# Changing an antibody Fv against a DUF503 protein

The target is a DUF503 domain-containing protein from a Bacillota bacterium.

Target sequence: MVVGTLRVTLSLDGAQSLKEKRRIVQSLVQRLHNEFPVSVSEVDDHEVWTRATLGVAYVSNDGRHADRVLAQVVRYLEREREAYVVDYEVEIR

The site combines a helical stretch, from Arg64 to Arg79, with neighbouring strands. It offers several arginines, the acidic Asp67 and Glu78, and nonpolar surface from Leu6, Leu70, Ala71, Val74, Tyr88 and Val90.

Starting Fv: VH: QVQLQESGPELVKPGASVKISCKASGYTFTDYDISWVKQSNGKSLEWIGIIDTYFGFTNYNQKFKGKATLTVDQASSTAYMQLNSLTSEDSAVYYCVRFNFKLAILSYWGQGTTLTVSS VL: DIVLTQSPSSIYASLGERVTLTCKASQDVYNRLNWFQQKPGKSPKTLIYRASELEDGVPSRFSGGGSGQDYSLTISSLEFEDIGIYYCLQGKGDIFTFGGGTRLEIK

Backbone model:
């Protein structure tokens, strides 16, 4: 059993309140759950309205497969118009 | 050593199609994506699209949707780009280049394929 | 869309001279900026990624810097083999845009 993890830092330059940030983040999390067989949560920066940090996890028997699934999650996030991917880190455990 | 070897130069007529190949060697083909880039007039660069060599999923620059089709053959470690309905504006040098997802970089460019569309 | 503006468009410099090229982004790209070199008649070669990280096999006379919207590439001591066009590029992962290039020539 392997677990792939992805930590993504997003900039939300257009957000002007915590309410607006939470709408953007909740939409992203729901869409990721709908598109990918992954677990997703906001894991840091909860009180910062211009930044969000998402944690993503994927369980597999194959580390290469897990790596490629997480690559597709990042690619999906890179297409988002309300958020900019600042940085990310992938680990296979 | 990592190498991307493209197919040779093409001279074609307007309205035709062409398929450019990009054969990878020196690494595990399915570990990295392949991106394609157009260079016009020896300087102007445009990204065309990228293909995930493991899953086969593609993302295209909107400008090239319908113009370019990206595919792979995992068995031969080869990526392909087909360009359709060619016009003189498609005359350019076309590069394949490897994308490293974890570092978010394009590295290891093919030698380029010169396409000339001439009536 | 993120626009990258390179300046100057051309540089004429002497061997051994320190040369600096600039790339300005239309918005903050959070150091997700790369530099590559294209020598005459050759395919591109990546030099710098993440604004300042040197790709393997690239001579140490090359360095990258900057942050936010303003980035630079520096050649500490110009060599004859450095003639060519230098491009910046930014990628939102696999969606890339390129600068217009800076041509570097020897006086």
């Amino acid at each position: 059993m392997v677990v792939g993890t992805l930590r993504v830092t997003l900039s939300l330059d257009g957000a002007q309140s915590l309410k607006e940030k939470r709408r953007i983040v909740q939409s992203l999390v729901q869409r990721l759950h709908n598109e990918f067989p992954v677990s997703v949560s906001e894991v840091d920066d909860h009180e910062v309205w211009t930044r969000a940090t998402l944690g993503v996890a994927y369980v597999s028997n194959d580390g290469r497969h897990a790596d490629r699934v997480l690559a597709q999650v990042v690619r999906y996030l890179e297409r988002e118009r309300e958020a900019y991917v600042v940085d990310y880190e992938v680990e296979i455990r | 050593q990592v190498q991307l070897q493209e197919s040779g130069p093409e001279l074609v007529k307007p309205g035709a199609s062409v398929k450019i190949s990009c054969k990878a060697s020196g690494y595990t083909f399915t570990d990295y994506d392949i991106s394609w880039v157009k260079q016009s007039n020896g300087k102007s660069l445009e990204w065309i699209g990228i293909i995930d060599t493991y899953f086969g999923f593609t993302n295209y620059n909107q400008k090239f949707k319908g113009k370019a089709t990206l595919t792979v053959d995992q068995a031969s470690s080869t990526a392909y780009m087909q360009l359709n309905s060619l016009t003189s504006e498609d005359s350019a040098v076309y590069y394949c280049v490897r994308f490293n997802f974890k570092l978010a970089i394009l590295s290891y460019w093919g030698q380029g394929t010169t396409l000339t569309v001439s009536s | 869309d993120i626009v990258l503006t390179q300046s100057p468009s051309s540089i004429y410099a002497s061997l051994g001279e320190r040369v600096t090229l600039t790339c300005k982004a239309s918005q903050d790209v959070y150091n997700r900026l790369n530099w590559f070199q294209q020598k005459p008649g050759k395919s591109p070669k990546t030099l710098i990624y993440r604004a300042s990280e040197l790709e393997d096999g690239v001579p140490s006379r090359f360095s990258g810097g900057g942050s936010g919207q303003d980035y630079s590439l520096t050649i500490s001591s110009l060599e004859f083999e450095d003639i060519g066009i230098y491009y910046c590029l930014q990628g939102k992962g696999d969606i890339f845009t390129f600068g217009g290039g800076t041509r570097l020539e020897i006086k």

Numbering is sequential along each chain. Binder residues carry a VH or VL label, and unlabelled residues are the target's. Every verdict on binding, like every structure, comes from prediction rather than measurement. Each trial alters the incumbent, the best design so far.

## Trial 1: VH Y54K, F57L and F101W

Q: Is the variant with VH Y54K, F57L and F101W expected to keep, gain or lose binding?

A: It is likely to lose heavily, so the starting design stays. In that design, VH Tyr54 hydrogen-bonds to His65, VH Phe57 rests against Gln72, and VH Phe101 in CDR-H3 sits among Leu70, Ala71, Val74, Tyr88 and Val90. The variant has no reliable pose. A lysine near Arg68 may be repelled, but no single change can be blamed.

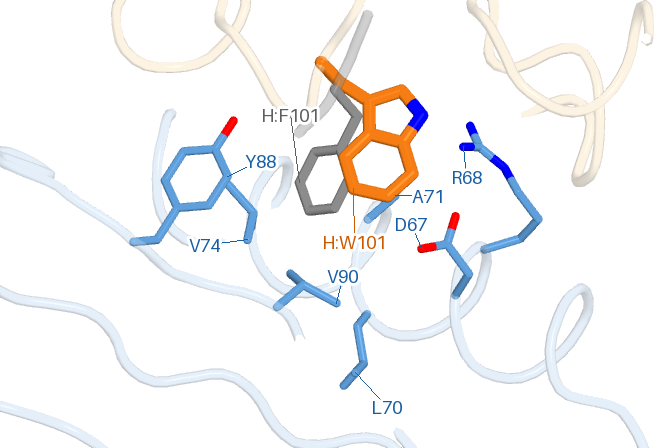
VH F101W overlaid on the incumbent's pose near Leu70, Val74 and Tyr88, with the old side chain gray, the new one orange and target residues blue. Throughout, dashed lines are the polar contacts of just the one model drawn; some don't hold up in repeat predictions, and the text doesn't count them.

## Trial 2: VH T30V, VL K92Y and G93Y

Q: How does VH T30V with VL K92Y and G93Y compare with the incumbent?

A: It probably falls far short. VH Thr30 only grazes the target, whereas VL Lys92 and the backbone of VL Gly93 hydrogen-bond to Glu78. Two tyrosines may crowd this part of CDR-L3, though there is no trustworthy pose to confirm it.

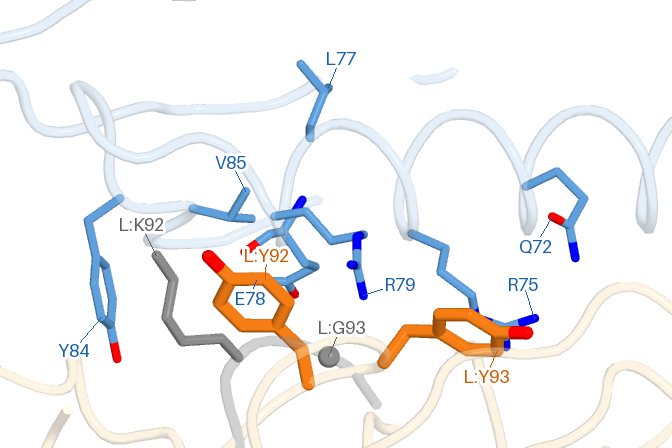
VL K92Y and G93Y overlaid on the incumbent's pose near Glu78, Arg79 and Tyr84.

## Trial 3: VH Y54E and F101S, VL R32K

Q: What happens to binding with VH Y54E and F101S plus VL R32K?

A: It is predicted to drop sharply, and the variant cannot be placed with confidence. Both VH changes remove rings that lie against the target, while the VL change replaces Glu78's salt-bridge partner. Serine is plausibly too small and polar for the nonpolar patch.

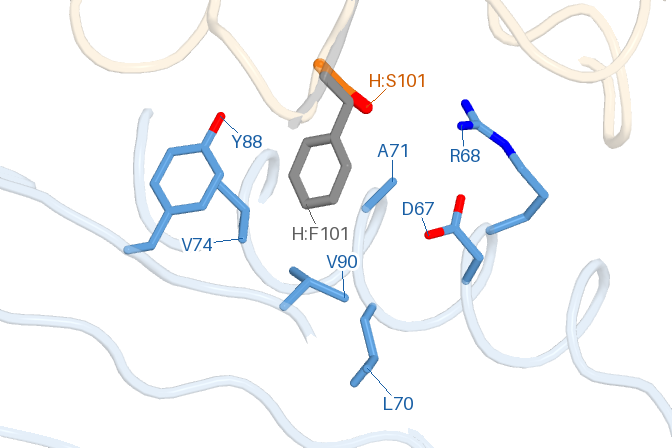
VH F101S overlaid on the incumbent's pose near Leu70, Val74 and Tyr88.

## Trial 4: VH D52T and F101M, VL K92R

Q: Do VH D52T and F101M with VL K92R give the target a stronger partner?

A: No, a weaker one is predicted. VH Thr52 loses the aspartate's salt bridge to Arg68 and hydrogen bond to Gln72. VH Met101 lies against only Ala71 and Arg75, leaving most of the patch. VL Arg92 still meets Tyr84 but lacks the lysine's hydrogen bonds. Any of these losses could contribute.

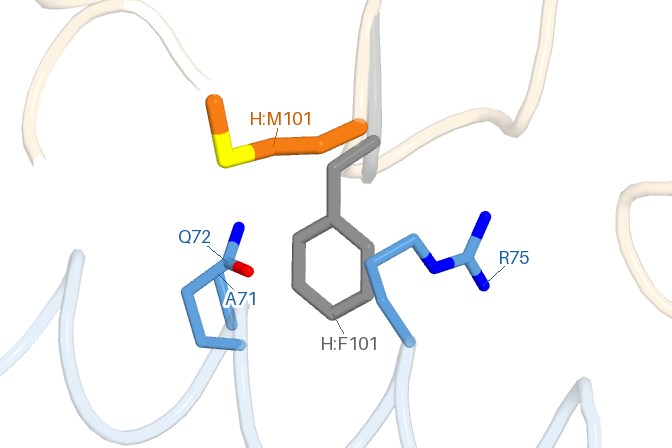
VH F101M near Ala71, Gln72 and Arg75, with the old binder overlaid on the new pose.

## Trial 5: VH F57I and K102R, VL F96W

Q: Are VH F57I and K102R with VL F96W tolerated without loss of affinity?

A: Yes, and predicted affinity even improves, so all three enter the new incumbent. VH Arg102 keeps the salt bridge to Asp67 and also reaches Val90, perhaps through its greater length. VH Ile57 still meets Gln72, and VL Trp96, like its predecessor, makes no lasting contact.

Elsewhere, VH Ile50 gains packing with Arg75 and VL Asp94 shifts from Arg75 to Arg79, while VH Asp52 and VL Asp94 lose their salt bridges. The credit belongs to the set.

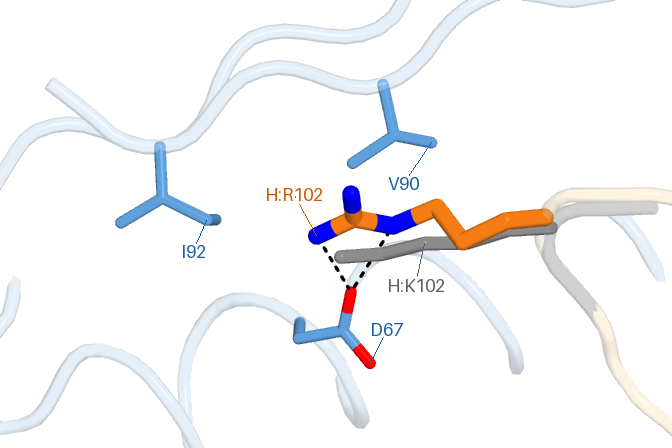
VH K102R beside Asp67, Val90 and Ile92.

## Trial 6: VH T28V and F101L

Q: Are VH T28V and F101L neutral for binding?

A: No, they are predicted to be detrimental. VH position 28 skims Arg64 either way. VH Leu101 retains the backbone hydrogen bond to Tyr88 and picks up Arg75, but loses Leu70 and Val90. This suggests that the patch needs breadth as well as hydrophobicity.

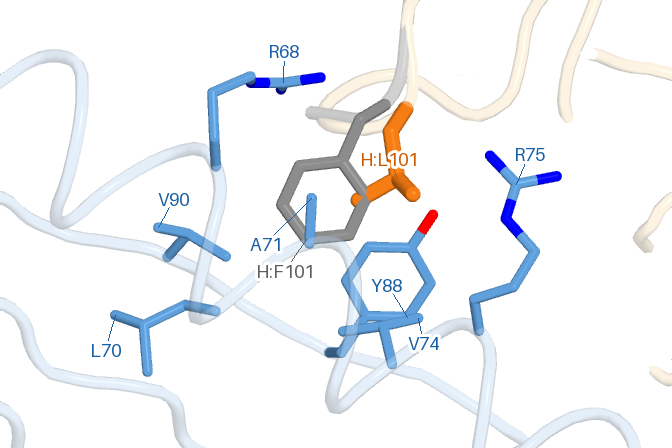
VH F101L with Leu70, Ala71, Val74, Tyr88 and Val90.

## Trial 7: VH F101W and A104I

Q: Should the variant with VH F101W and A104I keep, gain or lose binding?

A: It is expected to gain, and it becomes the incumbent. VH Trp101 keeps every contact of the phenylalanine, adds Leu6 and Asp67, and hydrogen-bonds to Asp67, presumably through its indole NH. VH Ile104 rests against Tyr88, which alanine scarcely reached.

The salt bridges of VH Asp52 to Arg68 and VL Asp94 to Arg75 return, although VL Tyr30 lets go of Ser11 and Asp13. Both changes plausibly help by covering the patch more fully.

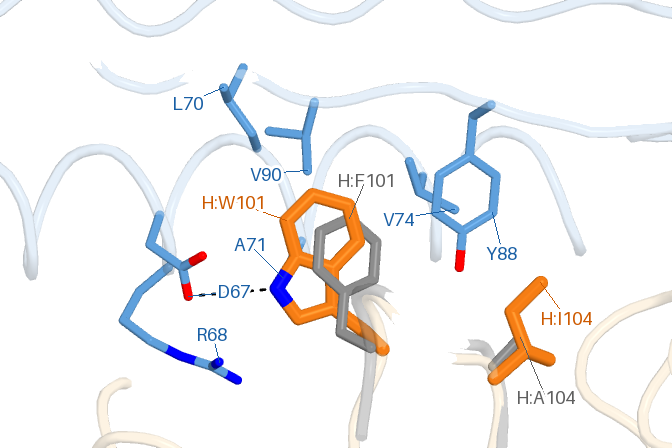
VH F101W and A104I with Asp67, Leu70, Val74 and Tyr88.

## Trial 8: VH F99Y, VL V29I

Q: How does VH F99Y with VL V29I fare against the incumbent?

A: It probably matches the incumbent, which is retained. VH position 99 trades a glancing contact with Arg75 for one with Tyr88, and VL position 29 has no steady contact either way. These conservative, peripheral changes seem to matter little, even though VL Asp94 loses packing with Arg75.

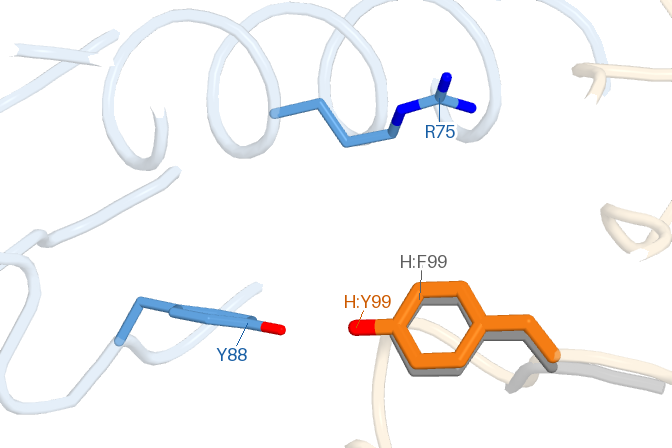
VH F99Y with Arg75 and Tyr88.

## Trial 9: VH L106F, VL R32K and K92G

Q: What happens to binding with VH L106F plus VL R32K and K92G?

A: It is expected to stay put, and the changes are not adopted. VL Lys32 keeps the hydrogen bond to Val85's backbone but loses the Glu78 salt bridge. VL Gly92 hardly reaches Tyr84, and VH position 106 stays off the interface. VL Asp94 loses its hold on Arg75 as VH Asn59 gains packing there. The lost VL contacts appear dispensable or replaceable.

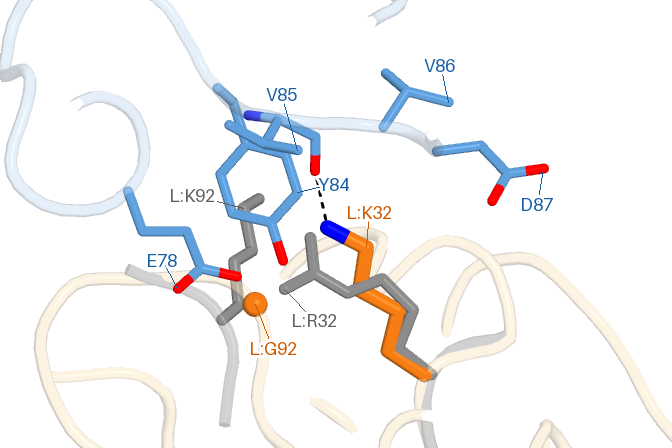
VL R32K and K92G with Glu78, Tyr84 and Val85.

## Trial 10: VH D31Y, D52S and W101F

Q: Would VH D31Y, D52S and W101F make a stronger partner than the incumbent?

A: No, a much weaker one in the prediction. VH Tyr31 lies against Arg64 but cannot form the old salt bridge, and VH Ser52 gives up the bridge to Arg68. VH Phe101 loses Leu6 and Asp67. Since phenylalanine served there in earlier incumbents, removing two acids facing arginines probably adds to the damage.

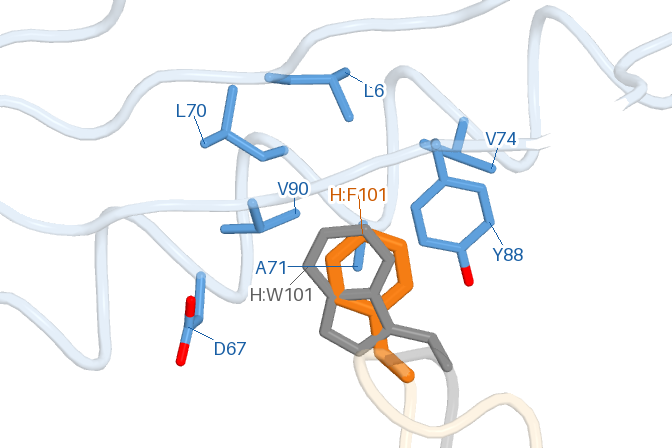
VH W101F with Leu6, Asp67, Leu70 and Tyr88.

## Trial 11: VH F99D and W101R

Q: Can the binder take VH F99D and W101R without losing affinity?

A: No, predicted affinity falls steeply. VH Arg101 retains only the backbone hydrogen bond to Tyr88, with none of tryptophan's packing, and VH Asp99 finds no steady partner. Placing charges beside a nonpolar surface probably costs hydration for little return.

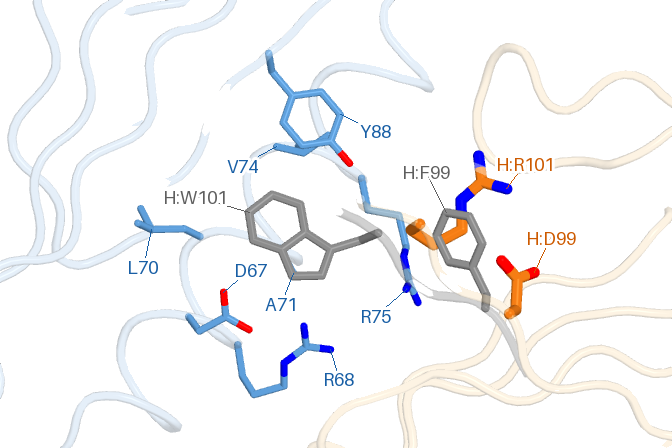
VH W101R and F99D with Asp67, Val74, Arg75 and Tyr88.

## Trial 12: VH Y54T and W101I, VL Y30L

Q: Is combining VH Y54T and W101I with VL Y30L neutral for binding?

A: No, it is computed to be highly detrimental, and no dependable pose emerges. Three rings disappear: VH Tyr54 from His65 and Arg68, VH Trp101 from the patch, and VL Tyr30 from Val85 and Val86. The smaller replacements presumably cannot cover as much surface.

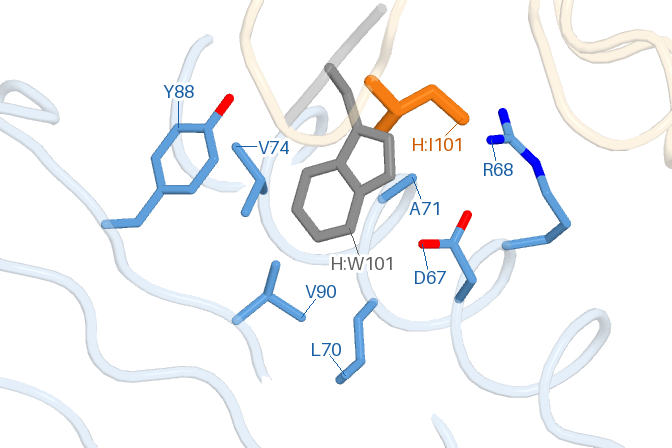
VH W101I overlaid on the incumbent's pose near Leu70, Val74 and Tyr88.

## Trial 13: VH Y54S and W101M, VL R32S

Q: With VH Y54S and W101M plus VL R32S, is binding expected to be kept, gained or lost?

A: A large loss is likely. The pose is uncertain, so only chemistry offers clues. Methionine cannot donate tryptophan's hydrogen bond to Asp67, and the serines are probably too short to replace VH Tyr54 at His65 or VL Arg32 at Glu78 and Val85.

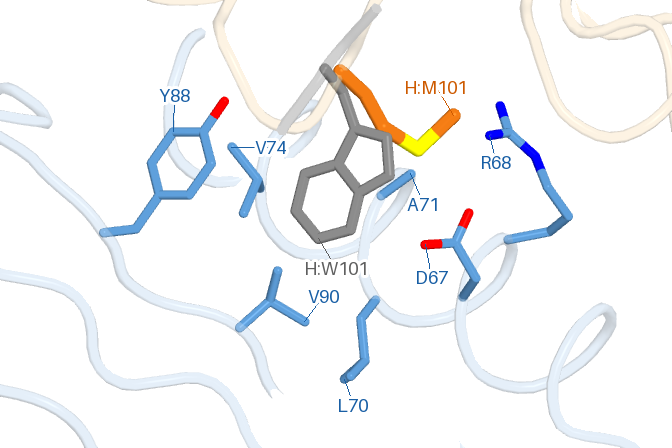
VH W101M overlaid on the incumbent's pose near Asp67, Leu70 and Tyr88.

## Trial 14: VH D33Y, VL R32I

Q: How does VH D33Y with VL R32I measure up to the incumbent?

A: It probably underperforms by a wide margin. VH Asp33 forms salt bridges with both Arg68 and Arg75. Tyrosine replaces them with packing and with hydrogen bonds to Gln72 and Ala71's backbone. VL Ile32 loses the bonds to Glu78 and Val85. The new contacts apparently cannot repay the losses on both chains.

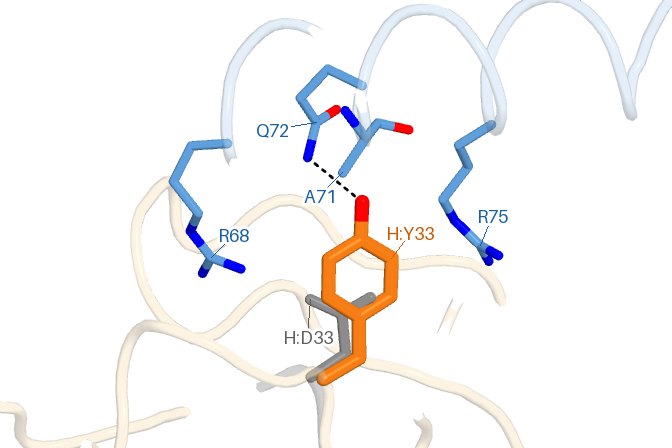
VH D33Y with Arg68, Ala71, Gln72 and Arg75.

## Trial 15: VH Y32N, F55H and I57A

Q: What do VH Y32N, F55H and I57A do to binding?

A: Modelled binding goes far down. VH Phe55 spans His65, Arg68, Val69 and Gln72, whereas histidine keeps only Arg68. VH Ala57 no longer reaches Gln72. Because VH Tyr32 had little contact to lose, thinner CDR-H2 packing is the likelier cause.

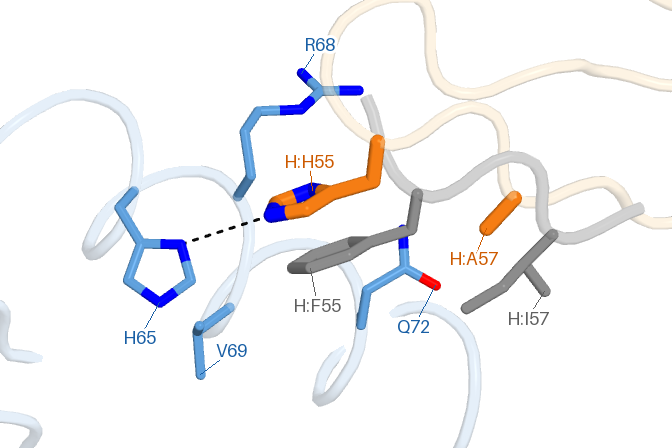
VH F55H and I57A with His65, Arg68, Val69 and Gln72.

## Trial 16: VH D33N, VL R32I

Q: Does VH D33N with VL R32I offer the target a stronger partner?

A: No, a far weaker one is expected, with no convincing pose. Asparagine resembles aspartate in shape but lacks its charge, suggesting that Arg68 and Arg75 need an acid. However, VL R32I accompanies both this change and VH D33Y, so it could account for much of either loss.

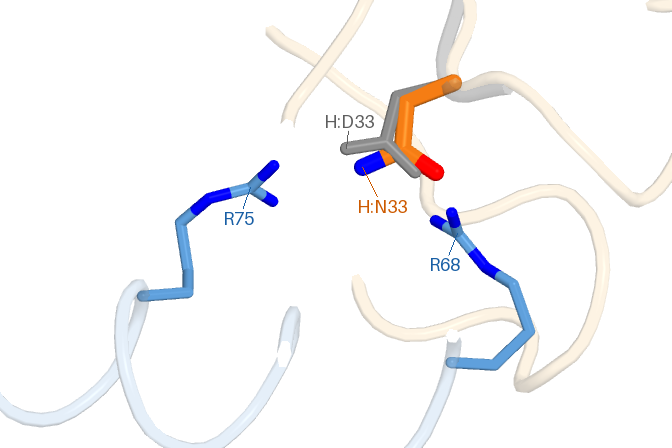
VH D33N overlaid on the incumbent's pose near Arg68 and Arg75.

## Trial 17: VH T30K, Y32A and R102T

Q: Are VH T30K, Y32A and R102T tolerated with affinity intact?

A: No, computed affinity declines. VH positions 30 and 32 remain marginal contacts. VH Thr102 still meets Val90 but cannot form a salt bridge with Asp67. That is a plausible cause, though the added lysine near Arg64 and Arg68 may also hurt.

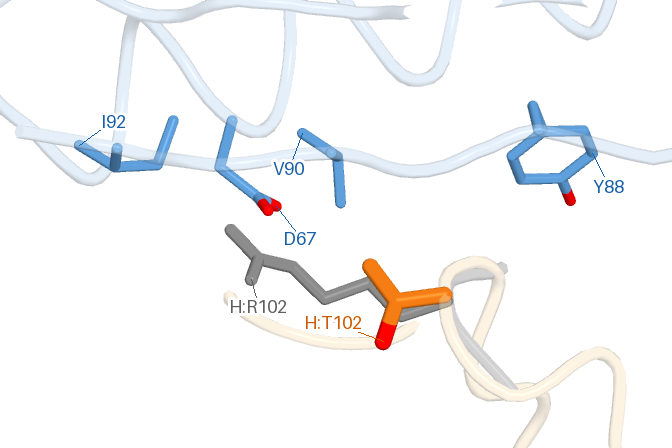
VH R102T with Asp67, Tyr88, Val90 and Ile92.

## The resulting design

The best design overall is the incumbent from trial 7. It carries VH F57I, F101W, K102R and A104I with VL F96W, and is predicted to bind better than the start through a confidently modelled interface.

Final Fv: VH: QVQLQESGPELVKPGASVKISCKASGYTFTDYDISWVKQSNGKSLEWIGIIDTYFGITNYNQKFKGKATLTVDQASSTAYMQLNSLTSEDSAVYYCVRFNWRLIILSYWGQGTTLTVSS VL: DIVLTQSPSSIYASLGERVTLTCKASQDVYNRLNWFQQKPGKSPKTLIYRASELEDGVPSRFSGGGSGQDYSLTISSLEFEDIGIYYCLQGKGDIWTFGGGTRLEIK

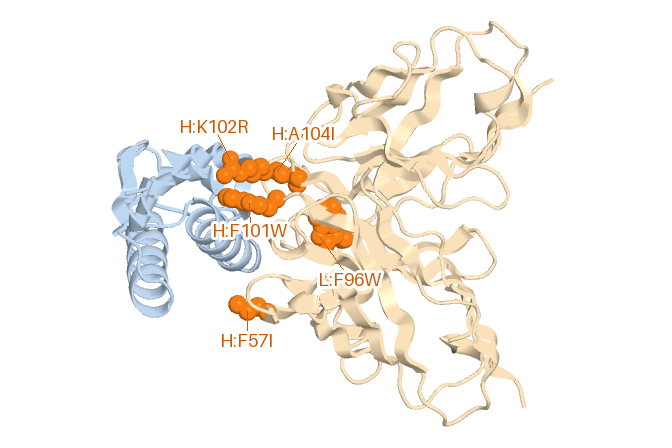
The whole final complex, with the target pale blue, the binder pale orange and side chains that differ from the start as orange spheres.

## What this target wants

At the nonpolar patch, the predictions favor a broad aromatic at VH 101, preferably tryptophan, which also hydrogen-bonds to Asp67. Beside it, they favor VH Arg102 for Asp67 and Val90, and VH Ile104 against Tyr88.

Along the helix, they favor acids at VH 31, 33 and 52 facing Arg64, Arg68 and Arg75, aromatics at VH 54 and 55, and a hydrophobic side chain at VH 57 that reaches Gln72. VL 32 appears to need a long hydrogen-bond donor for Val85's backbone, either arginine or lysine.

The predictions disfavor small, aliphatic or charged residues at VH 101, neutralizing the VH acids, trimming CDR-H2, and bulky rings at VL 92 and 93 together. Because every trial combines changes, each preference for a single position remains an inference.